# Minibinder mutations against PtsN from Desulfurella

A lone histidine sat on a strand within the target site, with loops and a lysine-bearing helix nearby. The target was PtsN, a PTS IIA-like nitrogen-regulatory protein from Desulfurella, and the binder was a helical miniprotein of 63 residues. Every structure and binding outcome here came from computation, and none was measured in an assay.

Target sequence: MNFKDLINQIKDVDVNVVANDKYDLFQKISQSVALKVNVDSSIIYDLLKERELLGSTAIGNGFALPHLKLKDVKSYIGVFVLKAPIDFDSIDDITVSVIFVVLSPSDKPSLQLKTLTFLAKILKKSNVEHFLNKSPQEIKDYLKTLEEDE

Starting binder: MRREEEEELEEELEELLERLAEVYIIVSRRLKKSGDEEEREKVIDLIEQKFFIVIREYVRADN

Computed backbone of the complex, before any changes:
Amino acid sequence: MNFKDLINQIKDVDVNVVANDKYDLFQKISQSVALKVNVDSSIIYDLLKERELLGSTAIGNGFALPHLKLKDVKSYIGVFVLKAPIDFDSIDDITVSVIFVVLSPSDKPSLQLKTLTFLAKILKKSNVEHFLNKSPQEIKDYLKTLEEDE
Amino acid sequence: MRREEEEELEEELEELLERLAEVYIIVSRRLKKSGDEEEREKVIDLIEQKFFIVIREYVRADN
């Protein structure tokens, strides 16, 4: 995974997102993803919920990586920055403020794993403060600096 | 020192993630040949869940 591949996959950067809890957030995320991948939002919500029930997708330090696979879709990454952090059942007990939603085509078996690994490498060098009170363009510019250090 | 230990840990975790991705591909191919799509999906989900545990440990190792 390189910078061009990451940038090509980021289809949404939404800031100041308001959600009451994890599943309220998934409803809002599903509506945004649905517009970009042309799939019914209820399908996206169900898949996000099913994955989360297997164990939290929070990775620590205020970040989460909810993810799903679908047939006949192009890759999608959405960055969602919460106005107020929410409980995500994170193992580090830190509430989540920044969510990277990863949707991968189901016919490419390693693509999702490689995308999640690449994001983990980038986010390990970061913290949520670089995302809070920022515009979508500022967030994209910041992510570009992290990839260049890779 | 931070730089040397972080680089070694990052390399080990990247190798582990690559090995898990290879297992995922092999298992996915074998279960696809069996034709049981539901069983294949369940096994793949379990592998991804284990893979995600490795990712979380990778992020936490520096904190």

The starting binder could not be placed on the target with confidence. Each design put one binder mutation into the running best and was compared with it.

## The ends of the binder's contact face

The Y24→W variant showed essentially unchanged predicted binding to the target. With either aromatic ring at this helix 1 position, the binder's placement remained uncertain, so there were no reliable contacts to compare. Tyrosine stayed.

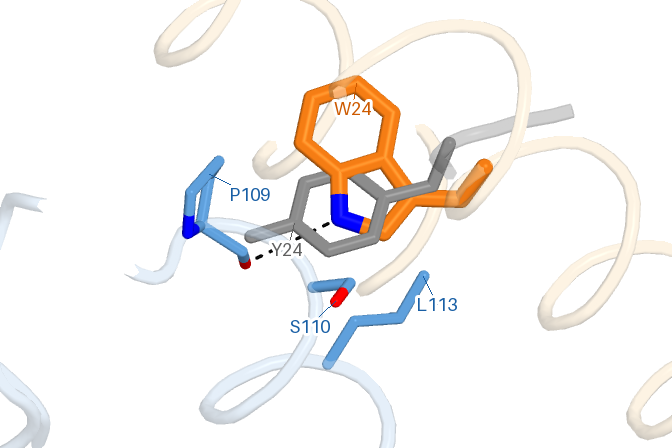
Y24→W near target P109, S110 and L113, with the old binder laid onto the new pose; close-ups show the old side chain in gray, the new in orange and target residues in blue. Dashes in these pictures mark polar contacts in a single prediction; the discussion ignores those that don't recur across predictions.

When D62→E was introduced into the running best, predicted binding was again left about the same. The longer acid, in the binder's C-terminal tail, only grazed the target's K124, apparently too little to matter. It was not kept.

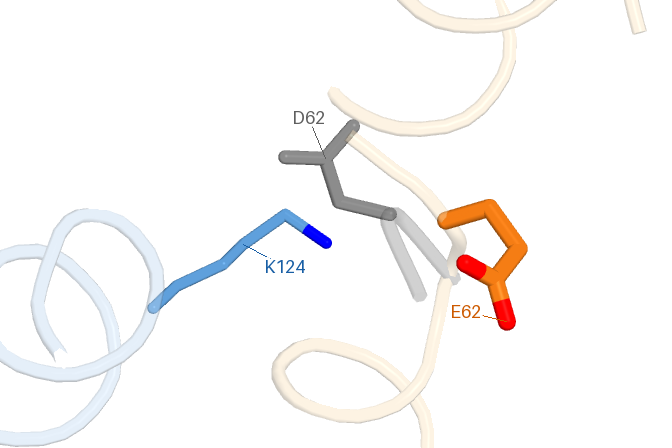
D62→E beside target K124.

With I44→L, in helix 2, predicted affinity for the target improved. The binder now had a credible pose, yet L44 itself made no consistent contact with the target. The effect may have been indirect, since leucine favors a helix more than β-branched isoleucine does. This became the running best.

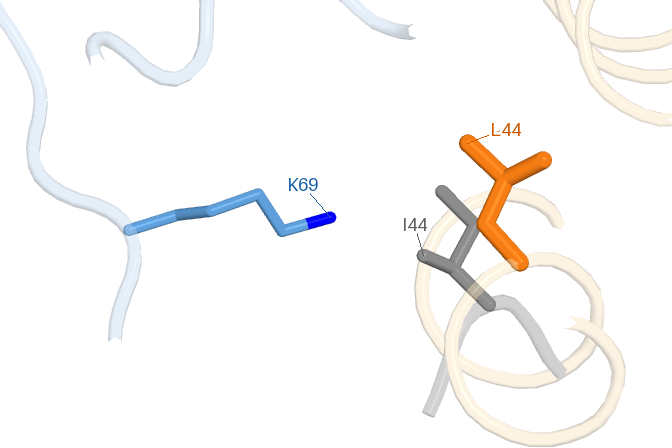
I44→L with target K69.

## Helix 2 and the loop around the target's I59

What F52→E produced was much weaker predicted binding. The binder's F52 had nestled against the target's T57, I59, L65 and H67, and with glutamate there the pose became unreliable. This largely nonpolar patch probably needed the ring's broad surface and could not compensate for burying a charge. Phenylalanine stayed.

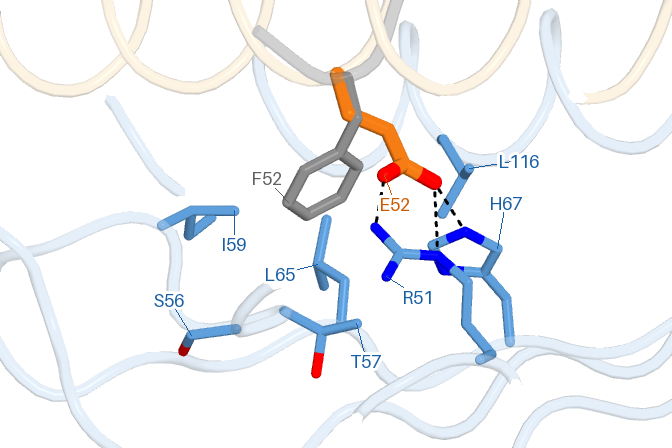
F52→E with target T57, I59, L65 and H67.

Where R56→W was made, the binder's predicted affinity slipped. R56 had lain against the target's I59, whereas the tryptophan variant had no dependable placement. A flexible arginine can offer its aliphatic stem to such a neighbor while leaving its charge in water, which a rigid indole may have been unable to mimic. The mutation was dropped.

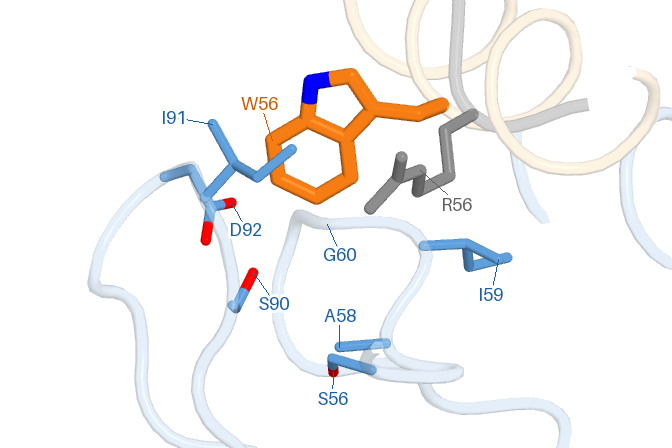
R56→W near target S56, A58, I59 and I91.

## Helix 1 along the target's S110 to K121

A21→E, when placed in the running best, shifted predicted binding favorably. Alanine had only brushed the target's L113. Glutamate reached the target's S110 and K114, resting against both, hydrogen bonding to the serine and forming a salt bridge with the lysine. The binder's I55 also gained contact with the target's A120, while its E14 drew back from the target's K121. A longer, acidic side chain seemed to suit this polar, positively charged spot, and E21 was carried forward.

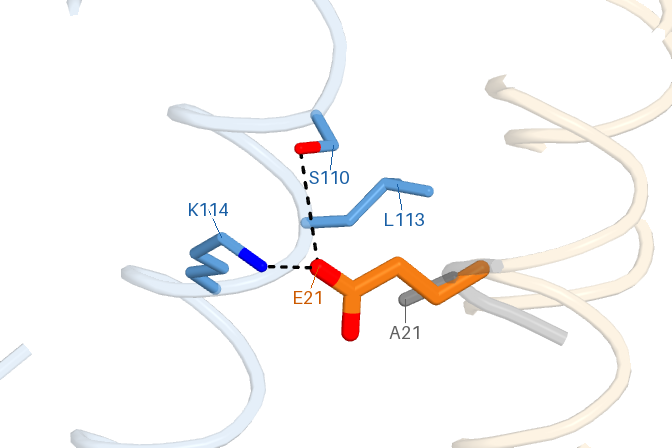
A21→E with target S110, L113 and K114.

The E14→R variant showed reduced predicted binding. E14 had been in marginal contact with the target's K121, and arginine put a positive charge close to that lysine, a likely source of repulsion. The binder's D62 picked up a salt bridge to the target's K124, but its I55 left the target's A120. Glutamate stayed.

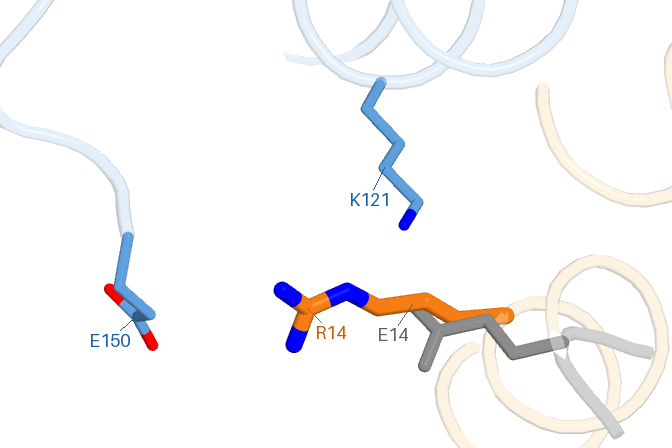
E14→R with target K121 and E150.

When L17→S was introduced, predicted binding was weakened. Leucine had hardly reached the target's T117, whereas serine sat against it and made a hydrogen bond. The binder's E10, L13 and E14 also gained contacts, but its I25 and I55 lost theirs with the target's S110 and A120, respectively. One reading is that the binder shifted at the expense of better contacts elsewhere. Serine was not kept.

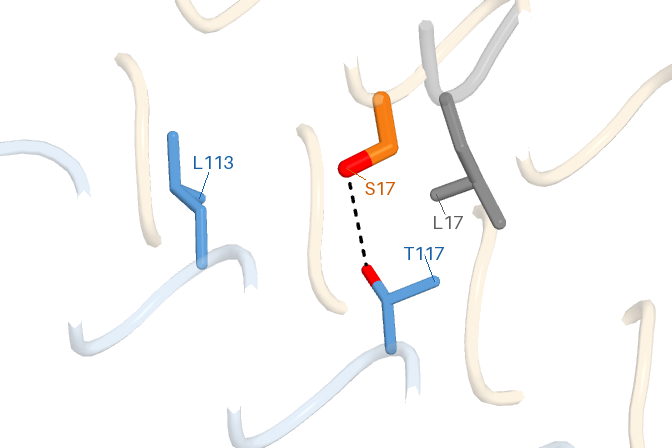
L17→S with target L113 and T117.

L17→I, too, weakened predicted affinity. Isoleucine pressed more closely against the target's T117 than leucine had. The binder's E14 formed a salt bridge with the target's K121, and its N63 hydrogen bonded to the target's N61, but I55 again came away from the target's A120. Serine and isoleucine both favor helices less than leucine does, so L17 may have mattered more for the binder's shape than for direct contact. It was retained.

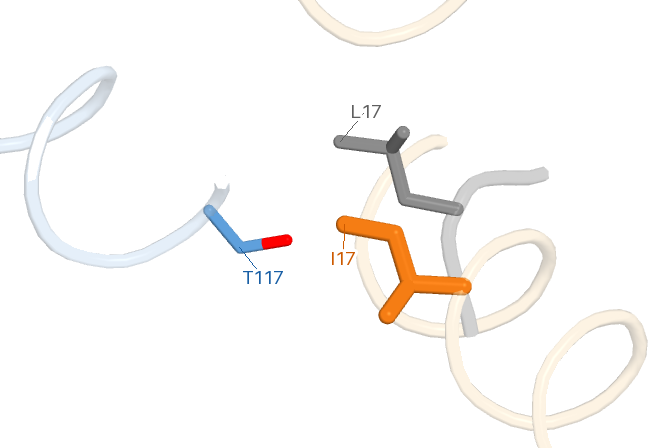
L17→I with target T117.

## Both helices, from the target's K69 to K124

What E48→I produced was weaker predicted binding. E48, in helix 2, had formed a salt bridge with the target's K69 while leaning on its L113. Isoleucine gave up both and met the target's Q112 instead, and the binder's I55 lost touch with the target's A120. Glutamate probably fit because it served a charged and a nonpolar neighbor at once, and it stayed.

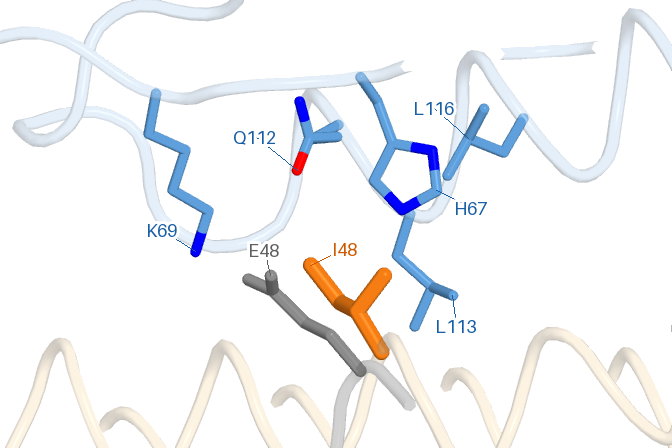
E48→I with target H67, K69, Q112, L113 and L116.

Where E14→W was made, predicted affinity fell. Tryptophan covered the target's T117 and K121, where glutamate had only skimmed the lysine, but the contact between the binder's I55 and the target's A120 disappeared. Like arginine before it, tryptophan added bulk and removed a negative charge near K121, and either change could have been the cost. It was discarded.

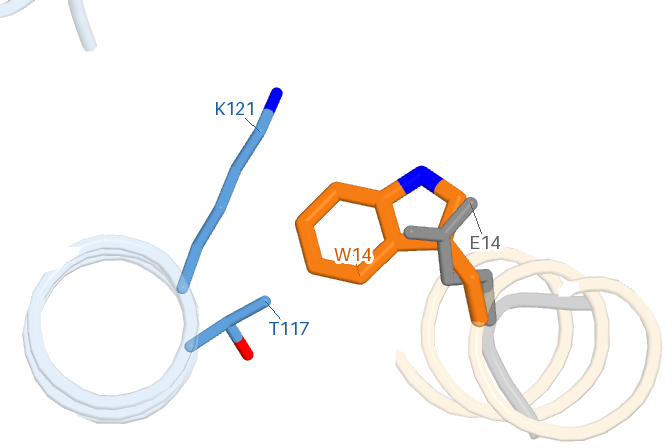
E14→W with target T117 and K121.

I55→N, when placed in the running best, shifted predicted binding sharply for the worse. I55 had rested on the target's A120, and with asparagine the binder could no longer be positioned reliably. An alanine methyl offers an amide no hydrogen-bonding partner, so this helix 2 position probably needed a nonpolar side chain. Isoleucine stayed.

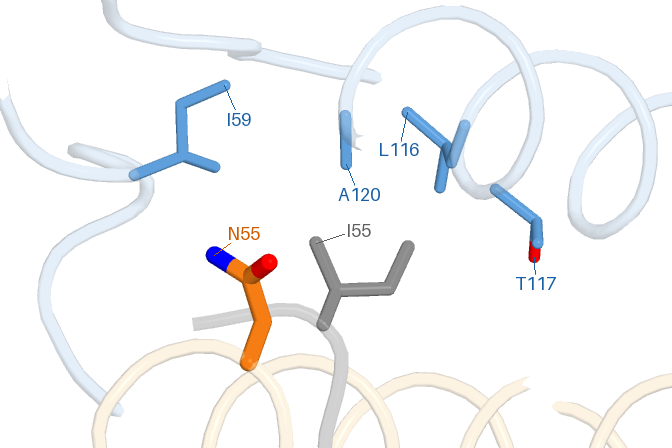
I55→N with target I59, L116, T117 and A120.

The Y24→D variant showed reduced predicted binding. In the running best, Y24 hydrogen bonded to the target's K69 and lay across its P109, S110 and L113, while aspartate reached only the proline. The binder's E21 and I25 lost their packing against the target's S110, and its E48 lost the salt bridge to K69. New contacts from the binder's E6 and E10 to the target's K124 and K121 did not compensate. The tyrosine ring seemed to hold this end of the interface together, and it was kept.

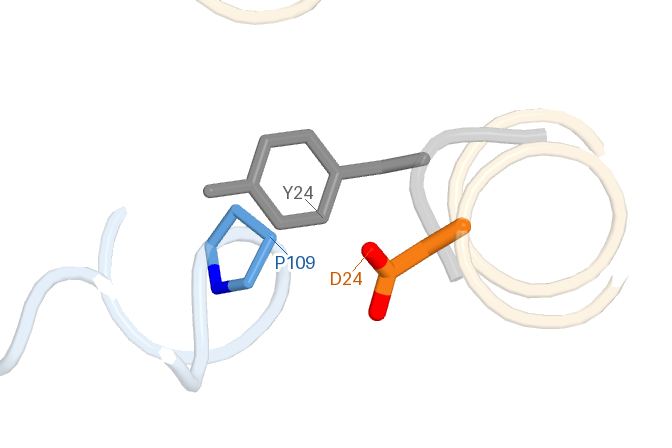
Y24→D with target P109, the old binder laid onto the new pose.

When Y58→W was introduced, predicted binding was weakened. Y58, late in helix 2, had lain along the target's A120, K121 and K124, with a backbone hydrogen bond to K124. Tryptophan kept that bond but moved its packing from K124 toward the target's T117. The binder's V59 gained contact with K124, while its I55 lost A120. The larger ring may have crowded the neighboring turn, and it was not adopted.

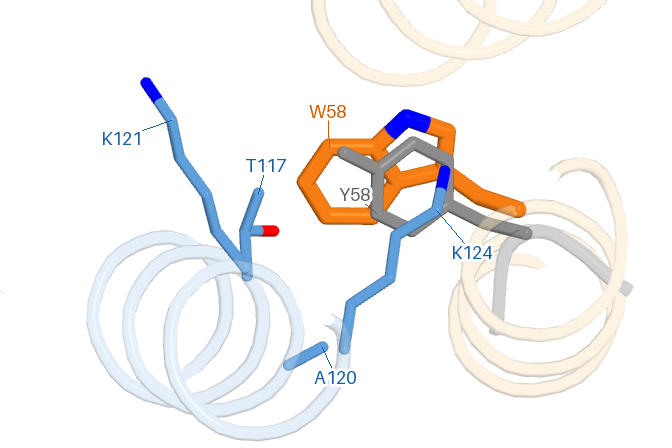
Y58→W with target T117, A120, K121 and K124.

With F51→H, predicted affinity improved greatly. Phenylalanine, in helix 2, had simply rested against the target's L113. Histidine preserved that contact and added a hydrogen bond to the target's T117. Helix 1 adjusted as well: the binder's E14 settled against the target's K121, L17 against T117, and E21 hydrogen bonded to T117, giving up its packing against S110 and its salt bridge with K114. A ring that could both cover a leucine and satisfy a threonine hydroxyl probably suited this mixed surface. This became the running best.

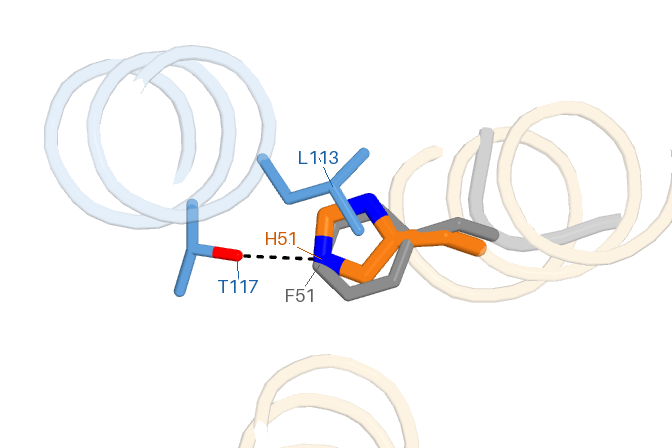
F51→H with target L113 and T117.

What D45→Q produced was essentially unaltered predicted binding. Aspartate, in helix 2, had made no lasting contact with the target, and glutamine reached the target's L54. That peripheral contact apparently added little, and aspartate stayed.

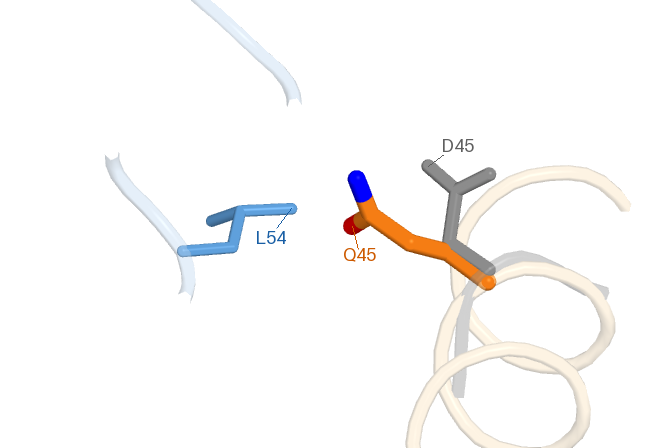
D45→Q with target L54.

## The interface as a whole

The overall best carried A21→E/I44→L/F51→H. It was predicted to bind far better than the starting binder, with a confidently modelled interface.

Final binder: MRREEEEELEEELEELLERLEEVYIIVSRRLKKSGDEEEREKVLDLIEQKHFIVIREYVRADN

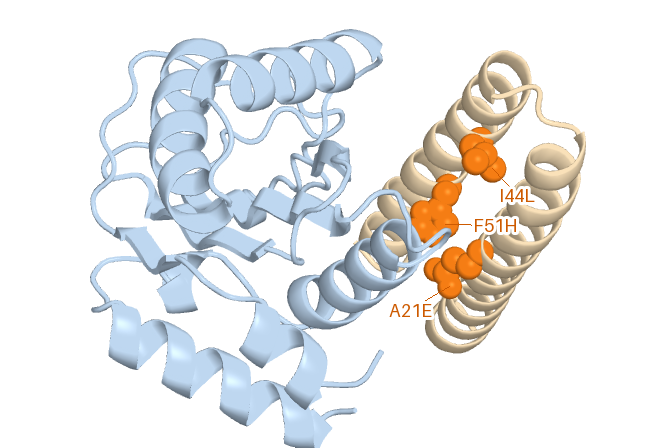
The final complex, with the target in pale blue, the binder in pale orange and side chains that differ from the start as orange spheres.

The predictions favored a nonpolar center on binder helix 2, with F52 against the target's T57, I59, L65 and H67, and I55 against its L116 and A120. A charged or polar replacement at these positions caused the largest losses. Beside them, the predictions favored a ring able to hydrogen bond at binder position 51 and a glutamate at 21, both engaging the target's T117 and L113.

Around that center, the predictions favored acids facing the target's lysines, notably E48 for K69 and E14 for K121. They preferred tyrosine to aspartate at binder position 24, near the target's K69 and P109, and tyrosine to tryptophan at 58, along the target's A120 to K124. Leucine was preferred at 17 and 44, possibly for helix shape, and arginine was retained at 56.

The predictions argued against a positive charge beside the target's K121 and against tryptophan at binder positions 14, 56 or 58. They also argued against chasing extra contacts for their own sake, since several variants gained some, lost the one between the binder's I55 and the target's A120, and fared worse.